We began with a minibinder of 91 residues, modelled with its first two helices lying across strands and neighbouring loops of the target, Immunity protein 8 from Actinomycetes.

The target sequence: MRAAVRHFISPDVDLEDFRPNDPDDFSFLLQALVGPADGEGSESVQFNVCTLTSLTSTVSSERVLFGRSLVIVGTSKIGEILDVVRAAIERVEAGTWAEVGERLARLGYYEFEDPYVG

The starting binder: GKEEERKGVREAYDYFSDRISAILEKIQKEGKPMTDEQENYVEYLLRLADASIKEGRKKGLFPEETLKEMEEEVKKKREVYEILKALKEAQ

The predicted pose of the binder on its target:
Amino acid sequence: MRAAVRHFISPDVDLEDFRPNDPDDFSFLLQALVGPADGEGSESVQFNVCTLTSLTSTVSSERVLFGRSLVIVGTSKIGEILDVVRAAIERVEAGTWAEVGERLARLGYYEFEDPYVG
Amino acid sequence: GKEEERKGVREAYDYFSDRISAILEKIQKEGKPMTDEQENYVEYLLRLADASIKEGRKKGLFPEETLKEMEEEVKKKREVYEILKALKEAQ
């Protein structure tokens, strides 16, 4: 089974009209709706997209940060960012969807799905 | 194309909307106070649902009646959420 991105969306920014106040200093949450390339169903994977400047500020404030699900960028061109994230997701392939999910959890914040689904 | 965009936005909205309902129903059925994790997750899902509707409107992906139905669905879920949040705060 191979992962396919159904849709990208952010609760923080408009991905269609991405205009950060400072193109060298921003961060936003990026949600990917992901499902089997040849099937039905969707899961959600979250990333924190940030510049080095934004990350430096976060680390200064929080002192220690685990790097899982970070997408560290040197560009504000949203198309470039999304293309790289899509490619990383869509090269994930495994024998079962559960295994695909485990591999996606190594890229992004995946547990967002499990604890609260009925 | 536009058909693919419509399907993507619709799937995203339905995913977030159904997930909100599932969490709220679970909280109500179990009769336990909403946890901080559930509160944060519902808040986040509500923002994602709103963002999906906004994208659908901006791109002209749905009839206005459909967008208004989506907005009303989110409003009702937010009202249930606010009640559950108020009950948690009373604990």
């Amino acid at each position: 089974m191979r992962a396919a991105v159904r849709h990208f969306i952010s609760p923080d920014v408009d991905l269609e009209d991405f205009r950060p106040n400072d193109p060298d200093d921003f961060s936003f949450l990026l949600q990917a709706l992901v499902g089997p390339a040849d099937g039905e169903g969707s899961e959600s994977v979250q990333f924190n997209v940030c510049t080095l400047t934004s990350l430096t500020s976060t680390v200064s404030s929080e002192r220690v940060l685990f790097g899982r699900s970070l997408v560290i960028v040197g560009t504000s061109k949203i198309g470039e960012i999304l293309d790289v994230v899509r490619a990383a997701i869509e090269r994930v392939e495994a024998g079962t969807w559960a295994e695909v999910g485990e591999r996606l959890a190594r890229l992004g914040y995946y547990e967002f799905e499990d604890p609260y689904v009925g | 194309g536009k058909e693919e965009e419509r399907k993507g936005v619709r799937e995203a909205y339905d995913y977030f909307s159904d997930r909100i309902s599932a969490i709220l129903e679970k909280i109500q059925k179990e009769g336990k106070p909403m946890t901080d994790e559930q509160e944060n997750y519902v808040e986040y899902l509500l923002r994602l649902a709103d963002a999906s509707i906004k994208e659908g409107r901006k791109k002209g992906l749905f009839p206005e009646e459909t967008l208004k139905e989506m907005e009303e669905e989110v409003k009702k879920k937010r009202e249930v959420y606010e009640i559950l949040k108020a009950l948690k705060e009373a604990q």

Every structure and binding outcome here was predicted by computer, and none was measured.

From the binder's first helix, Tyr15 and Phe16 rested on a surface that included the target's Ile9, Gln31 and Leu33. From the second, Tyr44, Arg47 and Leu48 gathered around the target's Pro11. Farther along, the binder's Glu55, Lys58 and Lys59 faced the target's His7 and its acidic Asp14 and Glu16. Each variant was built on the best design so far and compared with it, and every swap was in the binder.

When we changed glutamate 55 to arginine, the predicted complex was weaker. The glutamate had sat near the target's Glu16, so reversing its charge might have relieved a repulsion. But it had also hydrogen-bonded to the target's His7, and perhaps that bond mattered more. The variant could not be placed reliably, leaving the explanation open.

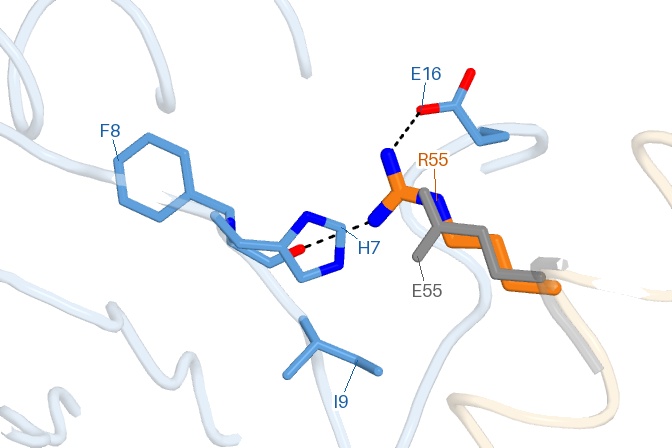
Glutamate 55 to arginine, with the old side chain in gray, the new in orange, and target residues including His7 and Glu16 in blue. Here and below, any dashes link polar atoms that lie close in one sampled model; the text follows the consensus of the predictions, so the two can differ.

Introducing lysine 58 to proline with lysine 59 to arginine lowered predicted binding. The lysines had formed salt bridges with the target's Asp14 and Glu16, respectively, and no dependable arrangement emerged without them. Proline tends to disrupt helices, which made it a suspect, although the swaps were not tested separately.

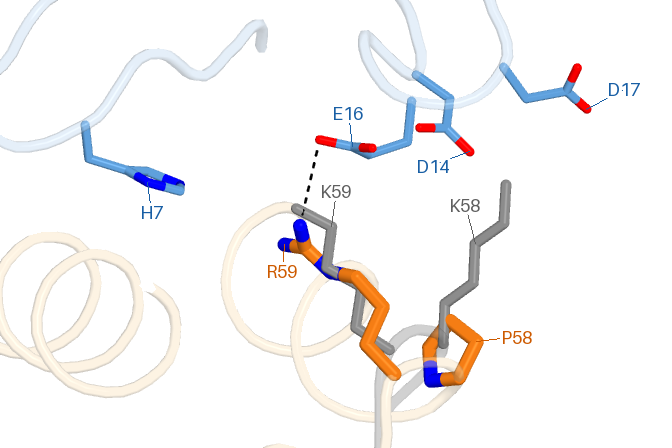
Lysine 58 to proline and lysine 59 to arginine, near the target's Asp14, Glu16 and Asp17.

In terms of binding, the leucine 48 to phenylalanine variant was predicted to be severely impaired. Leucine had nestled against the target's Pro11 and Gln31, whereas the variant found no convincing fit. Both side chains are hydrophobic, so the likely trouble was the size and shape of the rigid ring.

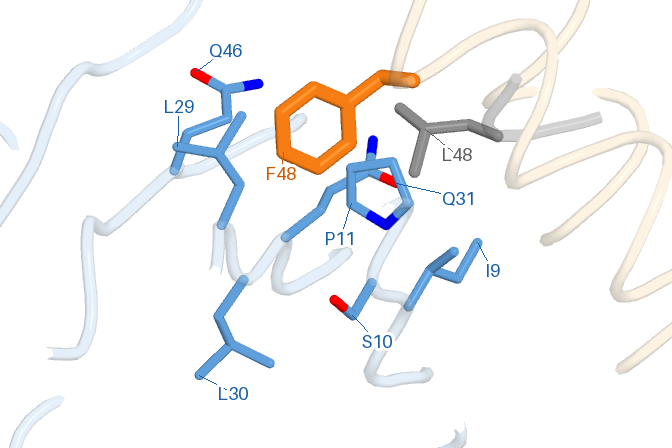
Leucine 48 to phenylalanine, among the target's Ile9, Pro11, Leu29 and Gln31.

When tyrosine 44 to glutamine and glutamate 55 to tyrosine went in together, the modelled complex was far weaker. The binder's Tyr44 had lain against the target's Pro11, Leu29 and Phe112 and hydrogen-bonded to its Gln31 and Gln46. The other swap removed the partner of the target's His7. The binder's placement became uncertain, and either swap could have been responsible.

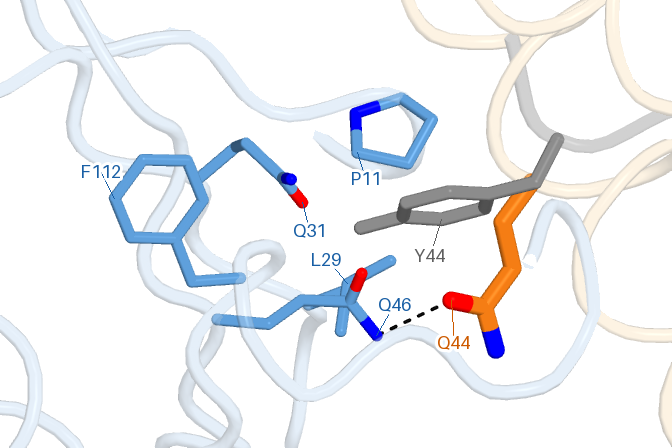
Tyrosine 44 to glutamine, with the target's Pro11, Leu29, Gln31, Gln46 and Phe112.

Swapping arginine 19 to lysine and glutamine 38 to threonine left predicted binding about the same. Position 19 traded contact with the target's Val117 for a salt bridge to its Glu111, and threonine settled against the target's Tyr116, which glutamine had only grazed. These contacts brought no evident net gain, and neither swap was kept.

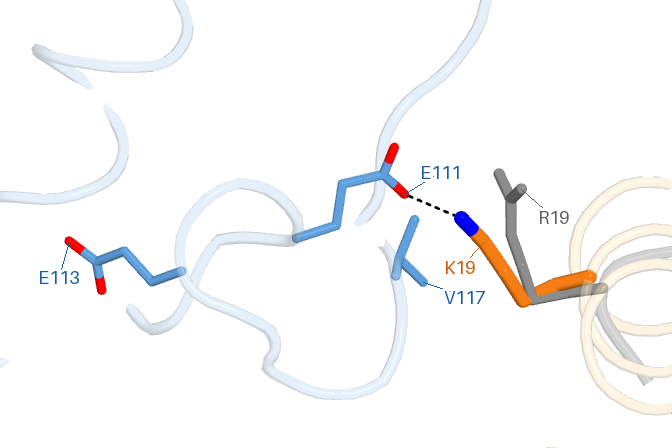
Arginine 19 to lysine, beside the target's Glu111, Glu113 and Val117.

The variant with glycine 8 to asparagine and isoleucine 23 to valine showed improved computed binding. Glycine, lacking a side chain, had hardly reached the target's Arg6 and His7. Asparagine hydrogen-bonded to the backbone of the former and leaned on the latter. Valine just brushed the target's Tyr116 and Val117, where isoleucine had made no lasting contact. Asparagine seemed the likelier contributor, though it was not isolated, and both swaps were carried forward.

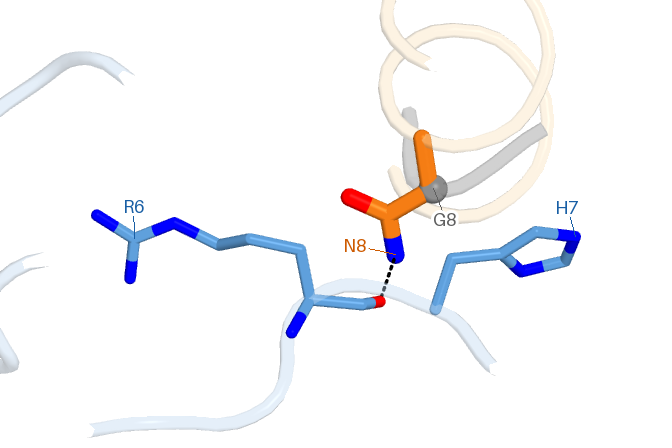
Glycine 8 to asparagine, next to the target's Arg6 and His7.

With phenylalanine 16 to arginine and lysine 59 to tyrosine, the predicted complex was much weaker. Phenylalanine had covered the target's Ile9, Gln31 and Leu33, and lysine had paired with its Glu16. There was no trustworthy pose to inspect, but putting a charge on a largely hydrophobic patch and giving up a salt bridge were both plausible costs.

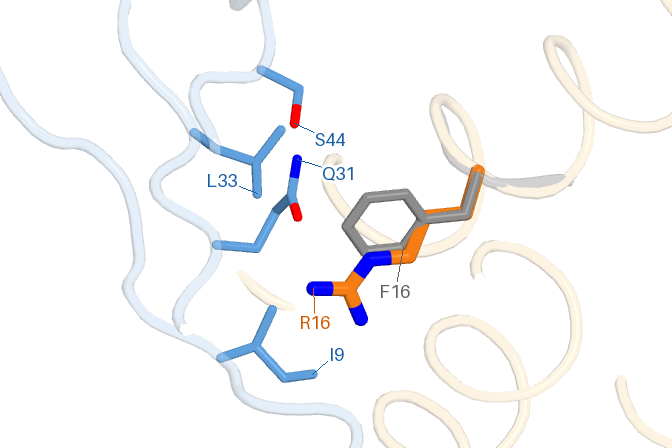
Phenylalanine 16 to arginine, with the variant laid onto the earlier design's pose near the target's Ile9, Gln31 and Leu33.

Introducing glycine 1 to serine and leucine 45 to arginine raised predicted binding. Position 1 made no steady contact before or after. Leucine 45 had made none either, but arginine, long and positively charged, formed a salt bridge with the target's Glu111. The binder's Leu48 also gained contact with the target's Ile9 and Ser10. The new charge pair was the most natural explanation, though the swaps came together, and both joined the best design so far.

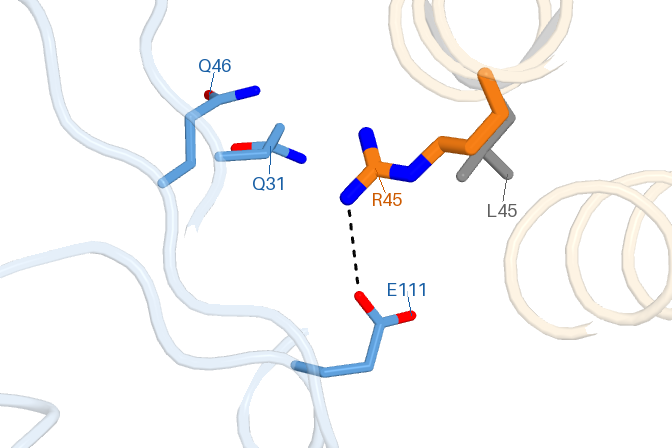
Leucine 45 to arginine, with the target's Gln31, Gln46 and Glu111.

For the variant combining arginine 47 to valine with glutamate 55 to histidine, modelled binding was badly impaired. Arginine had rested on the target's Pro11 and paired with its Asp12, a salt bridge that valine cannot make. Histidine may also have been a poor substitute in the hydrogen bond to the target's His7. The structure was too uncertain to say more.

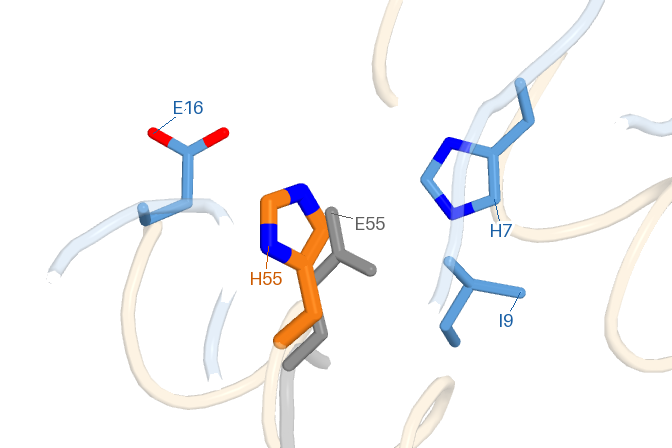
Glutamate 55 to histidine, near the target's His7, Ile9 and Glu16.

When we swapped arginine 45 to threonine and arginine 47 to tyrosine, the computed complex was weaker. Threonine made no regular contact, and tyrosine preserved only the packing against the target's Pro11. The salt bridges to the target's Glu111 and Asp12 were both gone, suggesting that positive charge was useful at one or both positions.

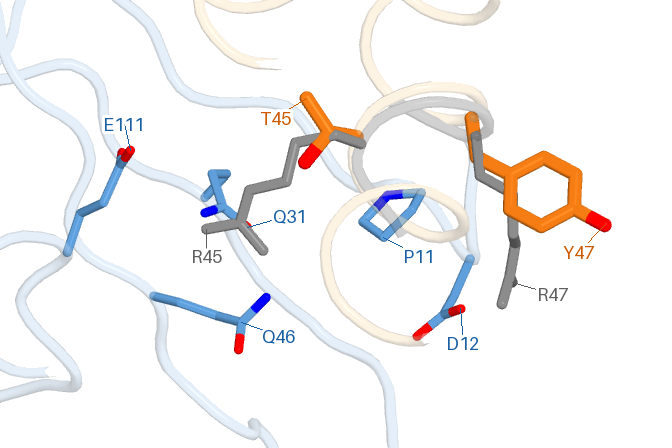
Arginine 45 to threonine and arginine 47 to tyrosine, with the target's Pro11, Asp12 and Glu111.

Introducing tyrosine 41 to lysine and leucine 48 to glutamine sharply lowered predicted binding. Tyrosine had hydrogen-bonded to the target's Glu111 and touched its Val117, while leucine had fitted against the target's Ile9, Ser10, Pro11 and Gln31. The variant had no well-defined placement. Flexible polar side chains probably replaced that packing poorly, at either site or both.

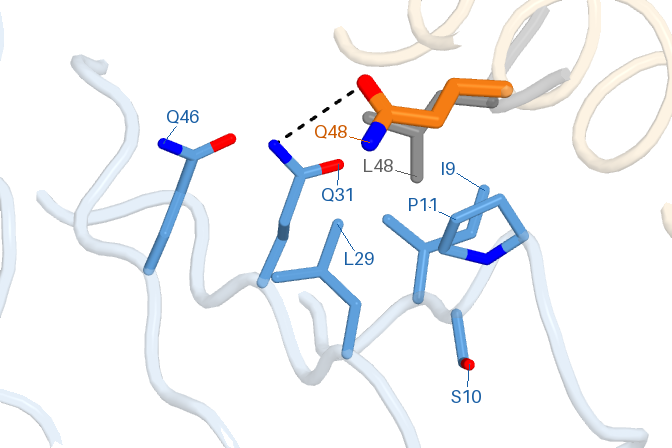
Leucine 48 to glutamine, among the target's Ile9, Ser10, Pro11 and Gln31.

As for tyrosine 44 to glutamine on its own, predicted binding improved. In the best design so far, this tyrosine lay against only the target's Leu29, a smaller role than it had at the start. Glutamine kept that contact and added a hydrogen bond to the target's Gln46, so its slimmer amide apparently suited the site, and it was kept. The earlier loss with this swap may have come from the accompanying tyrosine at binder position 55, or from the different surroundings of position 44 at that stage.

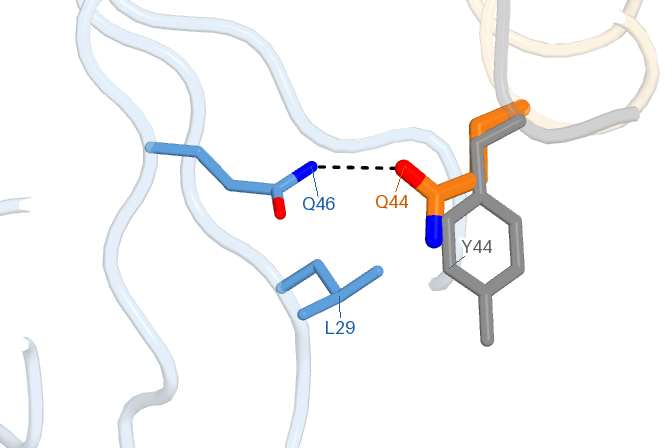
Tyrosine 44 to glutamine, beside the target's Leu29 and Gln46.

When glutamate 37 to methionine was introduced, the modelled complex was essentially no different. Both side chains lay against the target's Tyr116, which suggested that this contact did not depend on charge. The glutamate stayed.

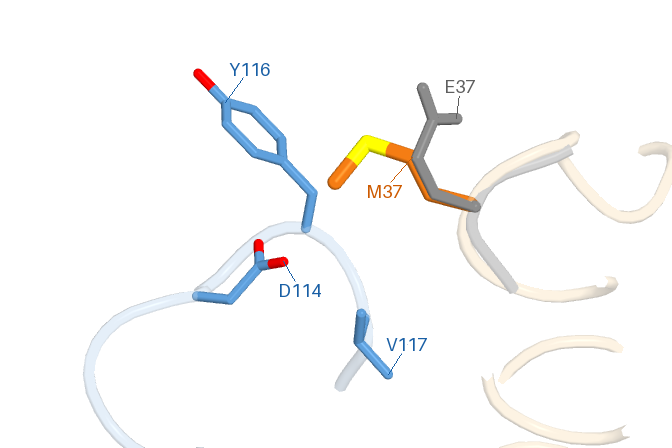
Glutamate 37 to methionine, near the target's Asp114, Tyr116 and Val117.

Changing tyrosine 15 to phenylalanine and phenylalanine 16 to glutamine greatly lowered expected binding. Tyrosine had hydrogen-bonded to the target's Glu111 and the backbone of its Ser44. Lacking the hydroxyl, phenylalanine lost those bonds and sat against the target's Glu111 and Val117. Glutamine at 16 only skimmed the target's Gln31, giving up Ile9 and Leu33. The whole binder shifted, and although new contacts formed, its Lys7 lost a salt bridge to the target's Glu40 and its Asn8 lost the backbone bond. The original aromatic pair seemed to help hold the binder in register.

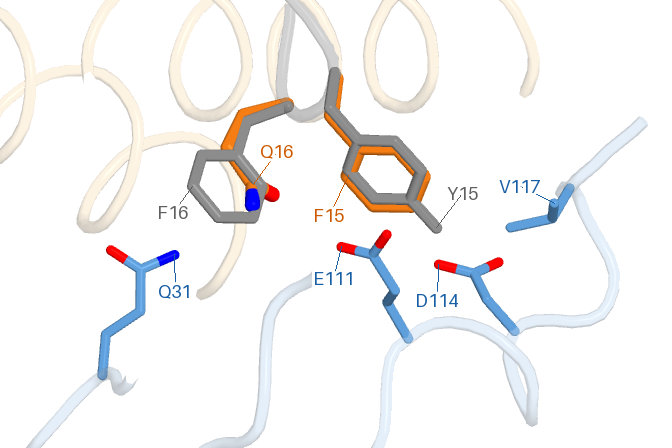
Tyrosine 15 to phenylalanine and phenylalanine 16 to glutamine, with the old binder laid onto the new pose near the target's Gln31, Glu111 and Val117.

The variant with arginine 19 to alanine and leucine 48 to asparagine was strongly impaired in predicted binding. Arginine by then had a salt bridge to the target's Glu111, whereas alanine made no stable contact. Asparagine still touched the target's Ile9 and Pro11 and hydrogen-bonded to its Gln31. Other contacts appeared, but the binder's Asn8, Ala12 and Phe16 each lost some packing. The new interactions apparently could not repay what the swaps removed.

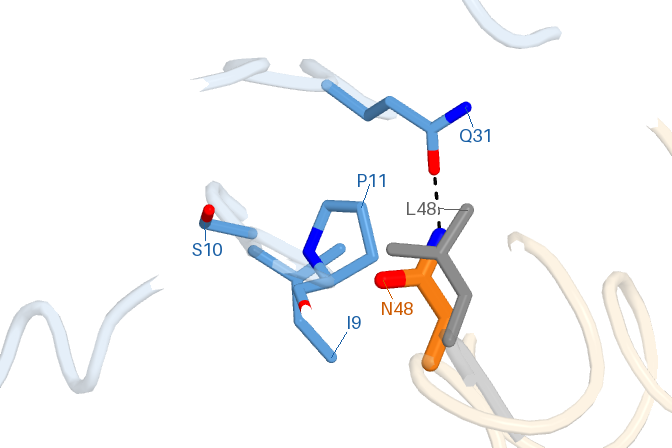
Leucine 48 to asparagine, with the target's Ile9, Ser10, Pro11 and Gln31.

When leucine 48 to phenylalanine was paired with glutamate 55 to leucine, the predicted complex was far weaker. No credible pose emerged. The ring had already been costly alone and may again have crowded the area around the target's Pro11, while a leucine side chain at 55 could not hydrogen-bond to the target's His7.

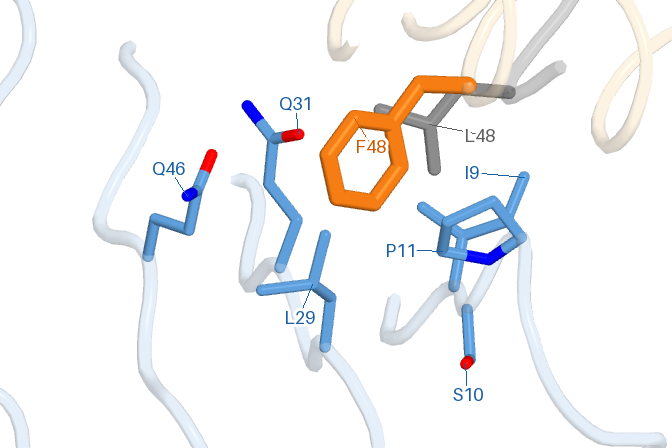
Leucine 48 to phenylalanine, beside the target's Ile9, Pro11, Gln31 and Gln46.

Introducing asparagine 8 to glutamine and arginine 45 to leucine lowered computed binding. Glutamine kept the bond to the backbone of the target's Arg6 but leaned on that residue instead of His7. Leucine gave up the salt bridge to the target's Glu111. The binder's Lys7 and Ala12 also lost their contacts with the target's Glu40 and Leu33, respectively. This fitted a useful role for arginine at 45, without isolating it.

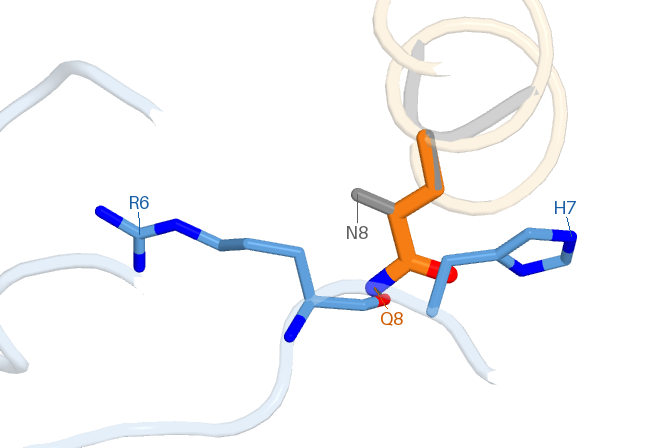
Asparagine 8 to glutamine, next to the target's Arg6 and His7.

The best design overall therefore carried glycine 1 to serine, glycine 8 to asparagine, isoleucine 23 to valine, tyrosine 44 to glutamine and leucine 45 to arginine. It was predicted to bind far better than the starting design, with a confidently modelled interface.

Its sequence: SKEEERKNVREAYDYFSDRISAVLEKIQKEGKPMTDEQENYVEQRLRLADASIKEGRKKGLFPEETLKEMEEEVKKKREVYEILKALKEAQ

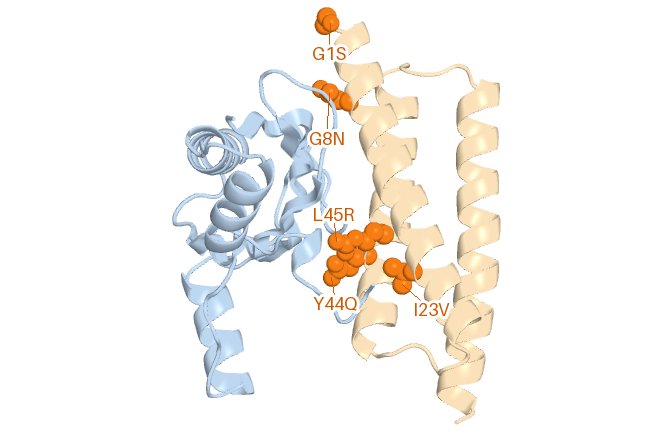
The whole final complex, with the target in pale blue, the binder in pale orange, and side chains that differ from the start as orange spheres.

So what did this target want from a binder? The predictions favored a core of tyrosine at binder position 15, phenylalanine at 16 and leucine at 48, together covering the target's Ile9, Pro11, Gln31 and Leu33. Every variant that replaced that leucine, whether with a ring or an amide, fared far worse, though only phenylalanine was tested alone.

Around the core, they favored hydrogen-bonding side chains: asparagine at 8 for the backbone of the target's Arg6, glutamate at 55 for its His7 and, once the earlier gains were in place, glutamine at 44 for its Gln46. They also favored positive charges facing the target's acids, with arginines at 19 and 45 toward Glu111, arginine at 47 toward Asp12, and lysines at 58 and 59 toward Asp14 and Glu16. The binder's Tyr41 engaged the target's Glu111 too, while position 37 tolerated methionine. Much of this rested on paired swaps, so individual contributions remained inferences.

The predictions argued against polar replacements at 16 or 48, extra bulk at 48, proline within the second helix, and stripping away salt bridges. They also argued for leaving the binder's Glu55 alone: despite the like charge nearby, every variant that replaced it was predicted to bind more weakly.